Side-chain substitutions in an antibody Fv modelled against a DUF2789 protein

The target was a DUF2789 domain-containing protein from Rhodocyclales: MEAQTHSMASLFAQLGLPATPADIDNFIAERRHLCQGITICDAPFWTEMQRRFLKEGIILDADWTGVIDQLNARLSG

The starting Fv, numbered sequentially along its heavy (H:) and light (L:) chains, was: VH: EVKLVESGGDLVKPGGSLKLSCAASGFTFSDFTMSWVRQTPDKRLEWVATILALGLNTYYPDSVKGRFTISRDNAKNTLYLQMSSLKSEDTAMYYCARTDREPPLTFDYWGQGTTVTVSS VL: DIELTQSPSSLTVTAGEKVTMSCKSSQSLYSKHFGKNQLTWYQQKPGQPPKLLIYWASTRHSGVPDRFTGSGSGRDFTLTISSVQAEDLAVYYCQNTAKAPLTFGAGTKLELK

Folding the sequences together gives this model.
Amino acid sequence: MEAQTHSMASLFAQLGLPATPADIDNFIAERRHLCQGITICDAPFWTEMQRRFLKEGIILDADWTGVIDQLNARLSG
Amino acid sequence: EVKLVESGGDLVKPGGSLKLSCAASGFTFSDFTMSWVRQTPDKRLEWVATILALGLNTYYPDSVKGRFTISRDNAKNTLYLQMSSLKSEDTAMYYCARTDREPPLTFDYWGQGTTVTVSS
Amino acid sequence: DIELTQSPSSLTVTAGEKVTMSCKSSQSLYSKHFGKNQLTWYQQKPGQPPKLLIYWASTRHSGVPDRFTGSGSGRDFTLTISSVQAEDLAVYYCQNTAKAPLTFGAGTKLELK
């Protein structure tokens, strides 16, 4: 079995979201102001399943942690 | 009432295979991450496998990776553990465990267990 | 892998006594993503599966009596039973719930005189 690539695009795909670079940029641009003072896992725009995937991925898969940290930085900036 | 019932434990020889089942009831099975945890004869607990709610993501420690496969059938409310290339150190009571929504990866309900013995 | 060291390995006490047991982690269990110390305690009575007792180091699971208190942070954690009762006879396990593999301590066995 080939190793799964852990990228921003593959994270968005796992979340069931459009995953082109433009889609990711738009997602972040539309939601940046909603992340003031909260952790990425607590952001209000996740569905329950998306939030659970992020929380469980942080614990279960160290390779997701780096990608999630990058997403958090982009949403906080 | 949340209920988890494991079955399929047996005596097997080293190198053998075995498939465990866990029948779940009393909750919406498809909403929950599920795990297998084993307790060896010296009473140590070891995490064995986790499968996320939709069944698309699985995780294992290095000690069983490549030999064990966790799977689920959400239509039948059943969790499985396929074990192959069994070793004496796999001898244990195997528990089916449910992970609560919050906190993540904390096992809030456990079954009574099924015993696997790997011996010549 | 995160190693958890529980001490003592066993305790014998009189009913009504205060009991304190330790769980020490080889790495910090604080998660910046959750803002919590990801340490979980379980109670296992003879012949039974483990039962969830405390999560996030100090939050009692539903139905757990007030006499059970979890404390600590980072790498050093404590489970305290303020007044031990007969039904508290069990082995107590701590678990790393911060980073896979989800390792457990070896347990502390509590016995009454």

All structures and binding changes came from computational prediction, not laboratory measurement.

Introducing H:T99R and L:A98I gave far looser predicted binding. The original residues, in CDR-H3 and CDR-L3, had only grazed the target (unprefixed residues), H:T99 at E56 and L:A98 at I58 and I59. The larger side chains may have lacked room, but the candidate could not be placed reliably enough to tell.

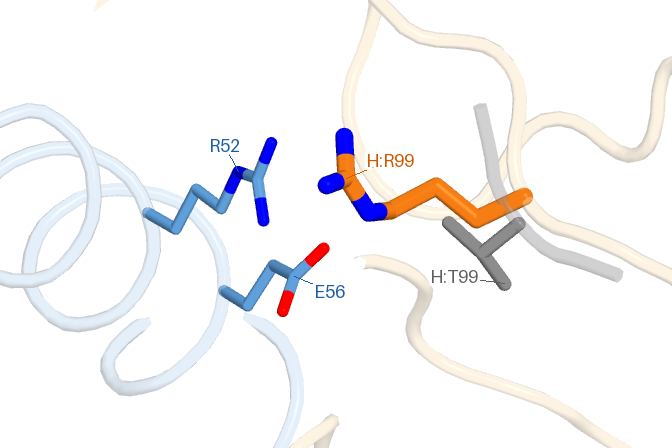
H:T99R near target R52 and E56, with the old side chain in gray, the new in orange and target residues in blue. Here and below, any dashes link polar atoms that lie close in one sampled model; the text follows the consensus of the predictions, so the two can differ.

The CDR-L1 pair L:S31L and L:G35R improved predicted binding. Neither position had previously made steady contact. The leucine now brushed I58 and I59, and the arginine lay against T39, plausibly extending the covered surface. Both were retained in the working design.

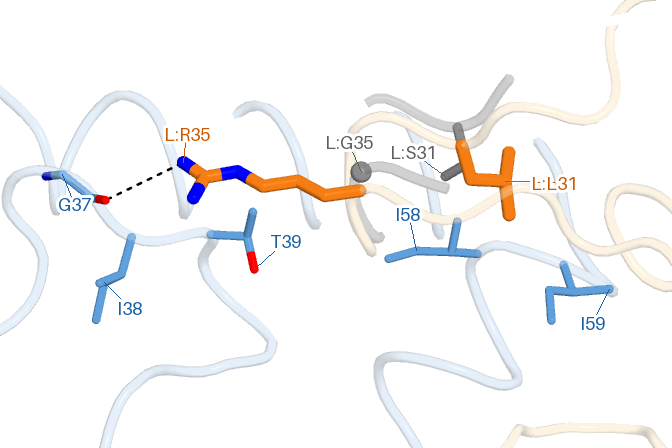
L:G35R and L:S31L with target G37, I38, T39, I58 and I59.

The next candidate carried H:A53L and H:P104F, which greatly hurt modelled binding. In CDR-H2, a faint contact with M49 gave way to leucine packing against R52. In CDR-H3, H:P104 had rested on K55 and I59, whereas phenylalanine met R52, K55 and E56. Trading a hydrophobic partner for charged ones may have been costly, as may losing the rigid proline.

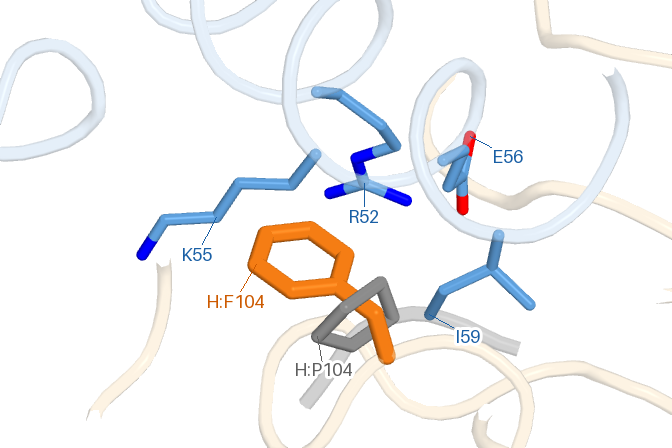
H:P104F with target R52, K55, E56 and I59.

Given L:F34L and L:A100R, the variant was expected to roughly equal the working design. Leucine kept the phenylalanine's contacts with C41 and K55 but lost I58 and I59, which L:L31 now covered. Arginine preserved the backbone hydrogen bond to I59 and the packing on L60, adding a bond to the L60 backbone. Gains and losses may have cancelled, and neither substitution was kept.

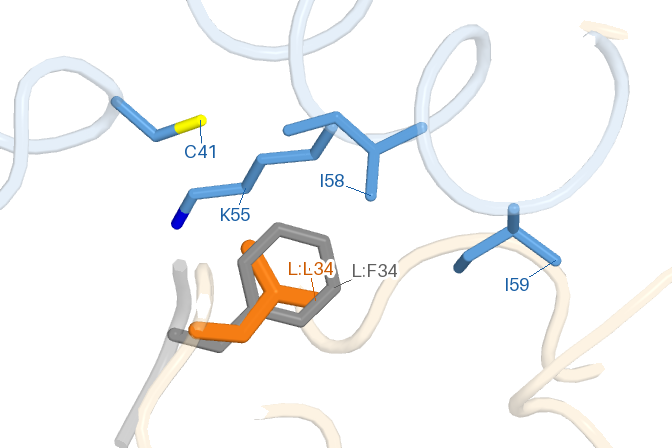
L:F34L with target C41, K55, I58 and I59.

With H:T33S and H:T99V, the Fv was predicted to bind about equally well, and the working design stood. Serine in CDR-H1 kept the threonine's hydrogen bond to E56 without its packing, suggesting that the hydroxyl mattered more than the methyl. Valine, similar in size to threonine, still only skimmed E56.

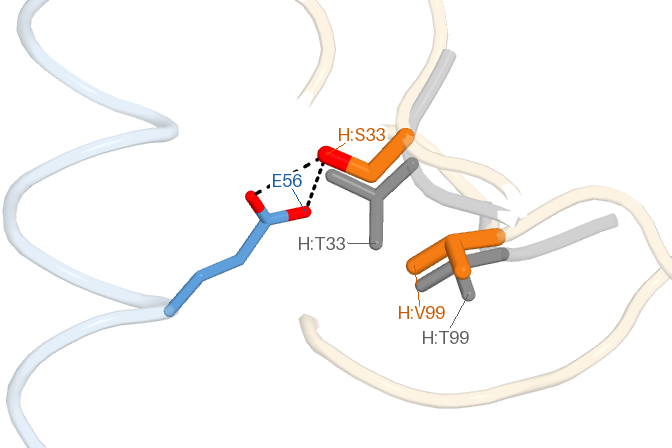
H:T33S and H:T99V beside target E56.

Introducing H:P104D and L:A100Y produced looser predicted binding. Tyrosine reproduced the alanine's contacts with I59 and L60. Aspartate stayed against K55 but lost I59 and brought a negative charge close to E56, making it the likelier source of the penalty.

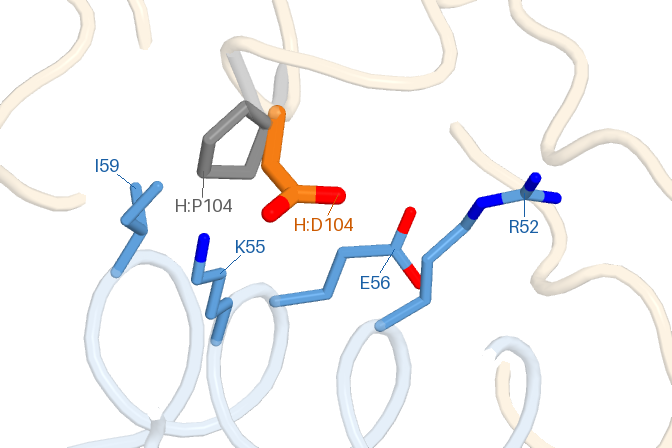
H:P104D with target R52, K55, E56 and I59.

The combination of H:L52S and H:R101G left modelled binding essentially alone and was not adopted. Serine surrendered the leucine's packing against F53 and E56. Glycine removed a CDR-H3 salt bridge to E48, but also a positive charge pressed against R52. Relief of that repulsion, together with new packing of H:T50 and L:L102 on L60, may have offset the losses.

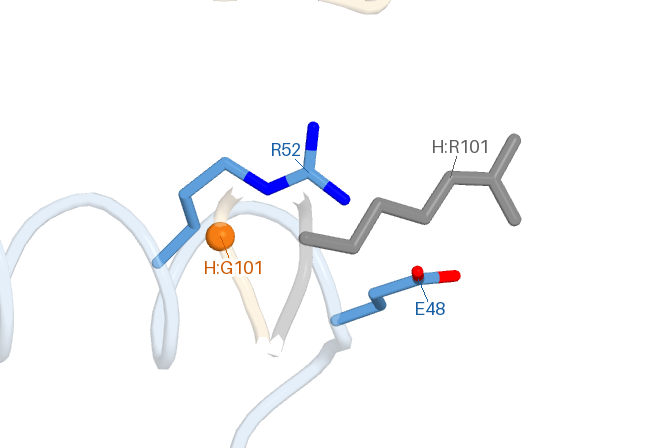
H:R101G with target E48 and R52.

Another candidate combined H:F32Y and L:R35K, which scarcely changed predicted binding and were set aside. Tyrosine touched R52 as lightly as phenylalanine had, and lysine lay against T39 as arginine had. Either long, basic side chain seemed adequate there.

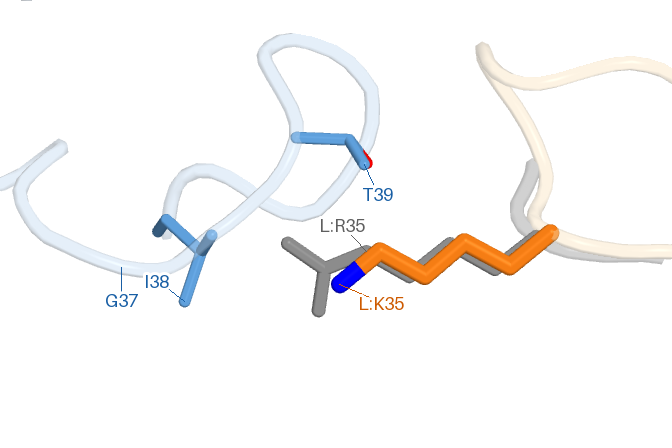
L:R35K with target G37, I38 and T39.

Given H:T50M, H:P104W and L:A98Y, the variant was expected to fall short of the working design. Methionine firmed up a marginal CDR-H2 contact with L60, while tyrosine, like alanine, only grazed I59. Tryptophan exchanged I59 for R52, and L:F34 slipped off I58. Like the other replacements of H:P104, it abandoned I59, suggesting that the compact proline suited this spot.

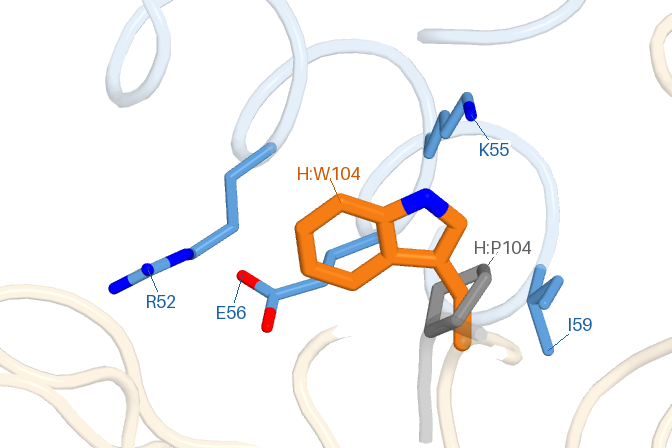
H:P104W with target R52, K55, E56 and I59.

When H:T33S, H:P103G and H:T106S were made, the Fv was predicted to bind better, and all three were carried forward. Serine again kept the hydrogen bond to E56. The two CDR-H3 positions made no steady contact before or after, so any effect was presumably on loop shape. H:T50 and L:L102 settled against L60, while H:R101 stopped packing on R52 and H:E102 lost a salt bridge to K55. No single substitution could be credited.

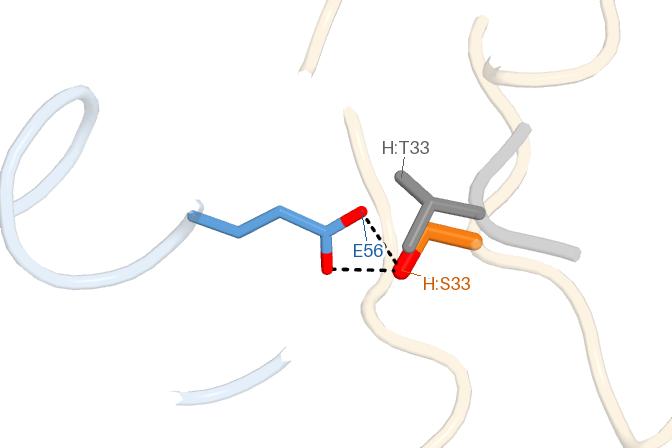
H:T33S beside target E56.

Introducing H:R101P and H:D108A gave tighter predicted binding, and both entered the working design. Proline touched R52 as faintly as arginine had, and position H:108 remained out of contact, so the contacts did not explain the gain. Stiffening CDR-H3 or removing positive charge near R52 may have contributed, although the earlier glycine candidate had removed that charge without net benefit.

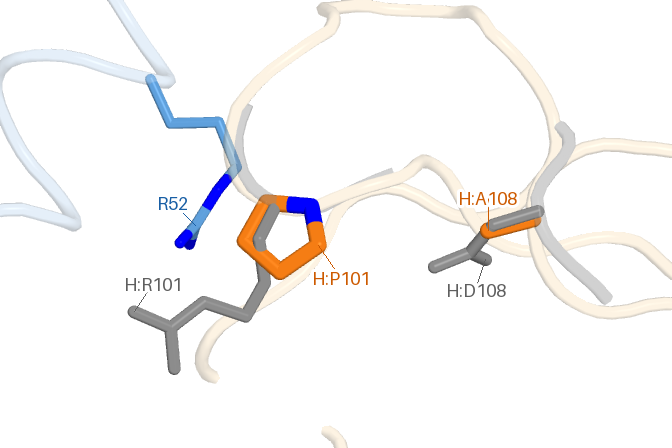
H:R101P and H:D108A with target R52.

The set H:S30P, H:T99R and L:L31P worsened modelled binding. Arginine turned a marginal contact into a salt bridge with E56, but the prolines lost a light touch on M49 and the leucine's packing on I58, respectively. H:F32, H:L56 and H:P104 also came away from R52, Q14 and K55. The salt bridge apparently could not compensate for the disturbed packing.

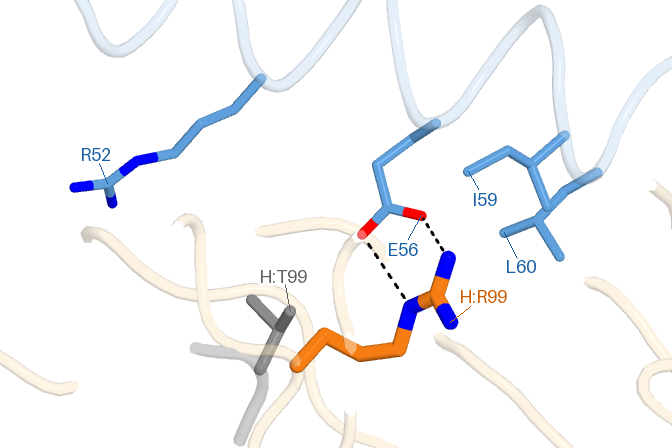
H:T99R with target R52, E56, I59 and L60.

A further candidate carried the reversion H:S33T and H:L56G, which hurt predicted binding. Threonine kept the hydrogen bond to E56 and regained its packing, whereas glycine in CDR-H2 removed the leucine's contact with Q14. Since threonine and serine had seemed interchangeable earlier, the glycine was the more probable cause, despite new H:L54 contacts with M49 and F53.

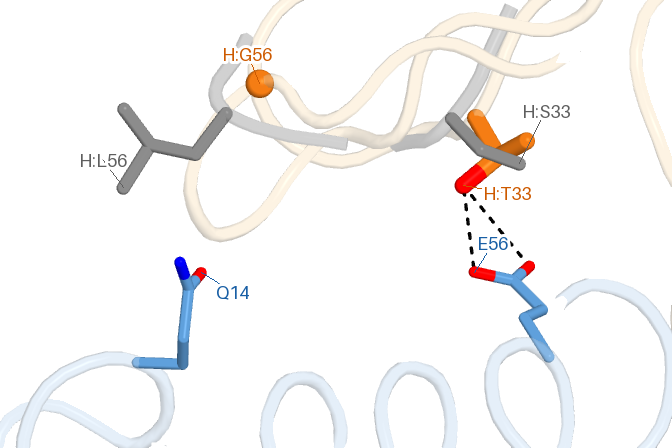
H:S33T and H:L56G with target Q14 and E56.

Given H:L54Y, H:L56G and H:T99V, the variant was expected to bind less well than the working design. Tyrosine extended the leucine's Q14 contact to L15, M49 and F53 and hydrogen-bonded to the L15 backbone, while valine sat more closely against E56 than threonine had. Glycine again lost Q14. Its presence in both weakened candidates suggested that H:L56 was valuable, although it was never changed alone.

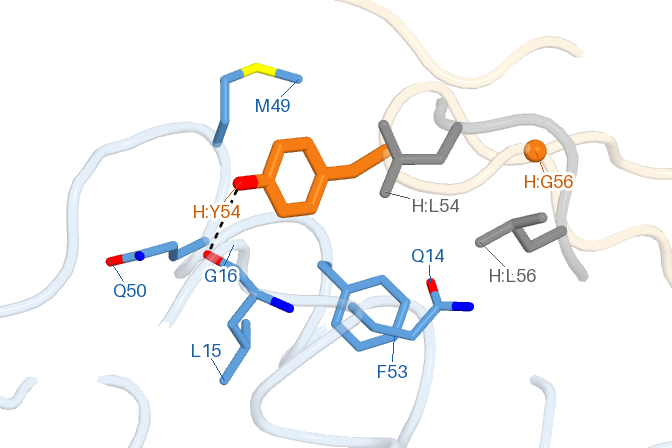
H:L54Y and H:L56G with target Q14, L15, M49 and F53.

With H:D31A and L:L31Y, the Fv was predicted to bind worse. Alanine retained the aspartate's M49 packing and backbone hydrogen bond to R52, and tyrosine kept the leucine's I58 contact while bonding to that residue's backbone. These contacts offered no explanation, though the lost negative charge may have complemented R52.

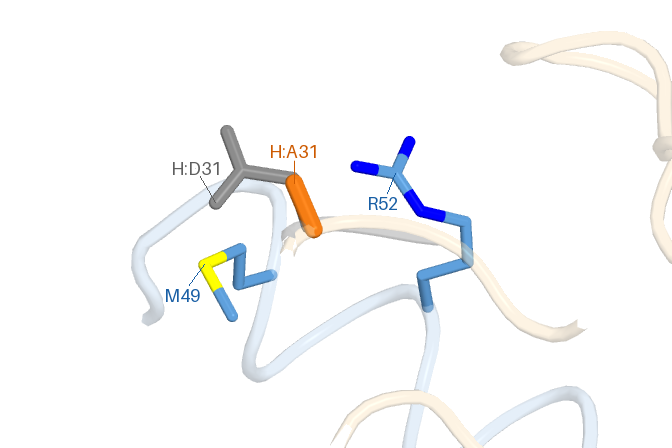
H:D31A with target M49 and R52.

Introducing H:D31L and H:Y59R gave looser predicted binding. Leucine likewise preserved the M49 and R52 contacts without the charge. In CDR-H2, tyrosine had lain across L60 and D61, hydrogen-bonding to the latter. Arginine stayed on L60, bonded to its backbone and formed a salt bridge with D61, but L:L102 left L60. The new polar contacts may have been worth less than the aromatic ring or the aspartate.

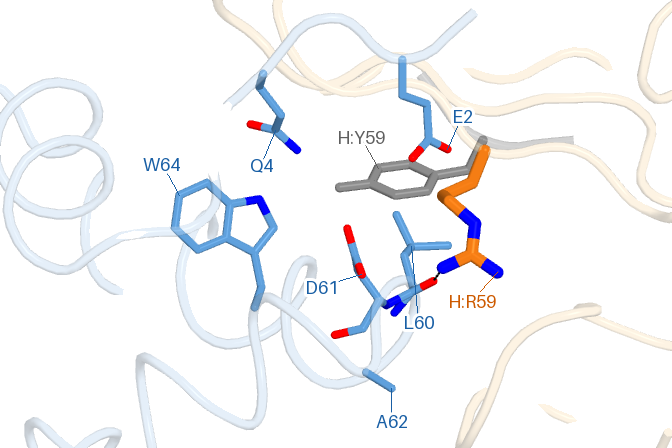
H:Y59R with target L60, D61 and W64.

The combination of H:T50F, L:T97W and L:K99I greatly worsened modelled binding. Phenylalanine added E56 to the threonine's L60 contact. In CDR-L3, tryptophan pressed against I59, which threonine had only brushed, while isoleucine remained as marginal as lysine. H:P104 lost I59, L:L102 lost L60 and H:L56 lost Q14, suggesting that the large rings displaced existing packing.

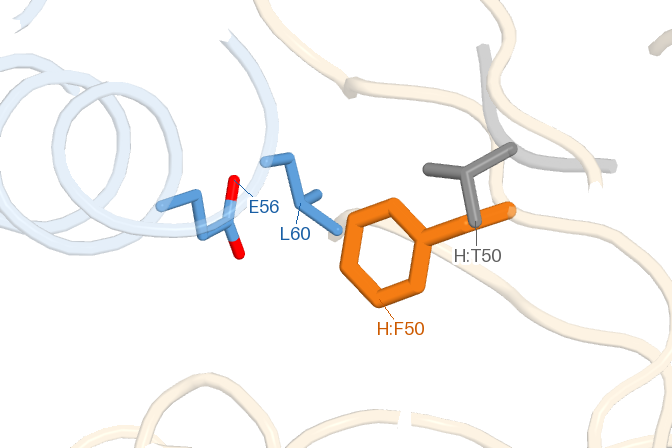
H:T50F with target E56 and L60.

The best design therefore carried H:T33S, H:R101P, H:P103G, H:T106S, H:D108A, L:S31L and L:G35R. It had a confidently modelled interface and was predicted to bind far better than the starting Fv: VH: EVKLVESGGDLVKPGGSLKLSCAASGFTFSDFSMSWVRQTPDKRLEWVATILALGLNTYYPDSVKGRFTISRDNAKNTLYLQMSSLKSEDTAMYYCARTDPEGPLSFAYWGQGTTVTVSS VL: DIELTQSPSSLTVTAGEKVTMSCKSSQSLYLKHFRKNQLTWYQQKPGQPPKLLIYWASTRHSGVPDRFTGSGSGRDFTLTISSVQAEDLAVYYCQNTAKAPLTFGAGTKLELK

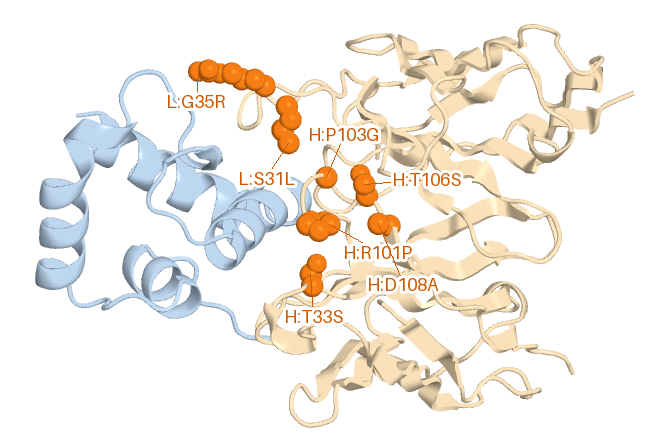
The final complex, with the target in pale blue, the binder in pale orange and side chains differing from the start as orange spheres.

Overall, the predictions favored close, uncrowded packing around the target's helical I58, I59 and L60. Leucine and phenylalanine at L:31 and L:34, proline and leucine at H:104 and H:105, and H:W47, H:T50 and L:L102 covered this patch, while the backbone of L:A100 bonded to I59. A small hydroxyl side chain at H:33 suited E56, and tyrosine at H:59 suited L60 and D61. Towards the edges, the favored design had leucines at H:52, H:54 and H:56 against F53 and Q14, aspartate at H:31 beside M49 and R52, histidine at L:33 bonding to T39 and D69, and a long basic residue at L:35 against T39. In CDR-H3, it had proline at H:101 and small residues at the non-contacting H:103, H:106 and H:108.

With the caveat that substitutions were always assessed in combination, the predictions argued against replacing H:P104 or H:D31, reducing H:L56 to glycine, placing arginine at H:99, or crowding the central patch with bulk at H:50, L:97 or L:98. Extra salt bridges and hydrogen bonds brought no predicted gain when established packing was lost.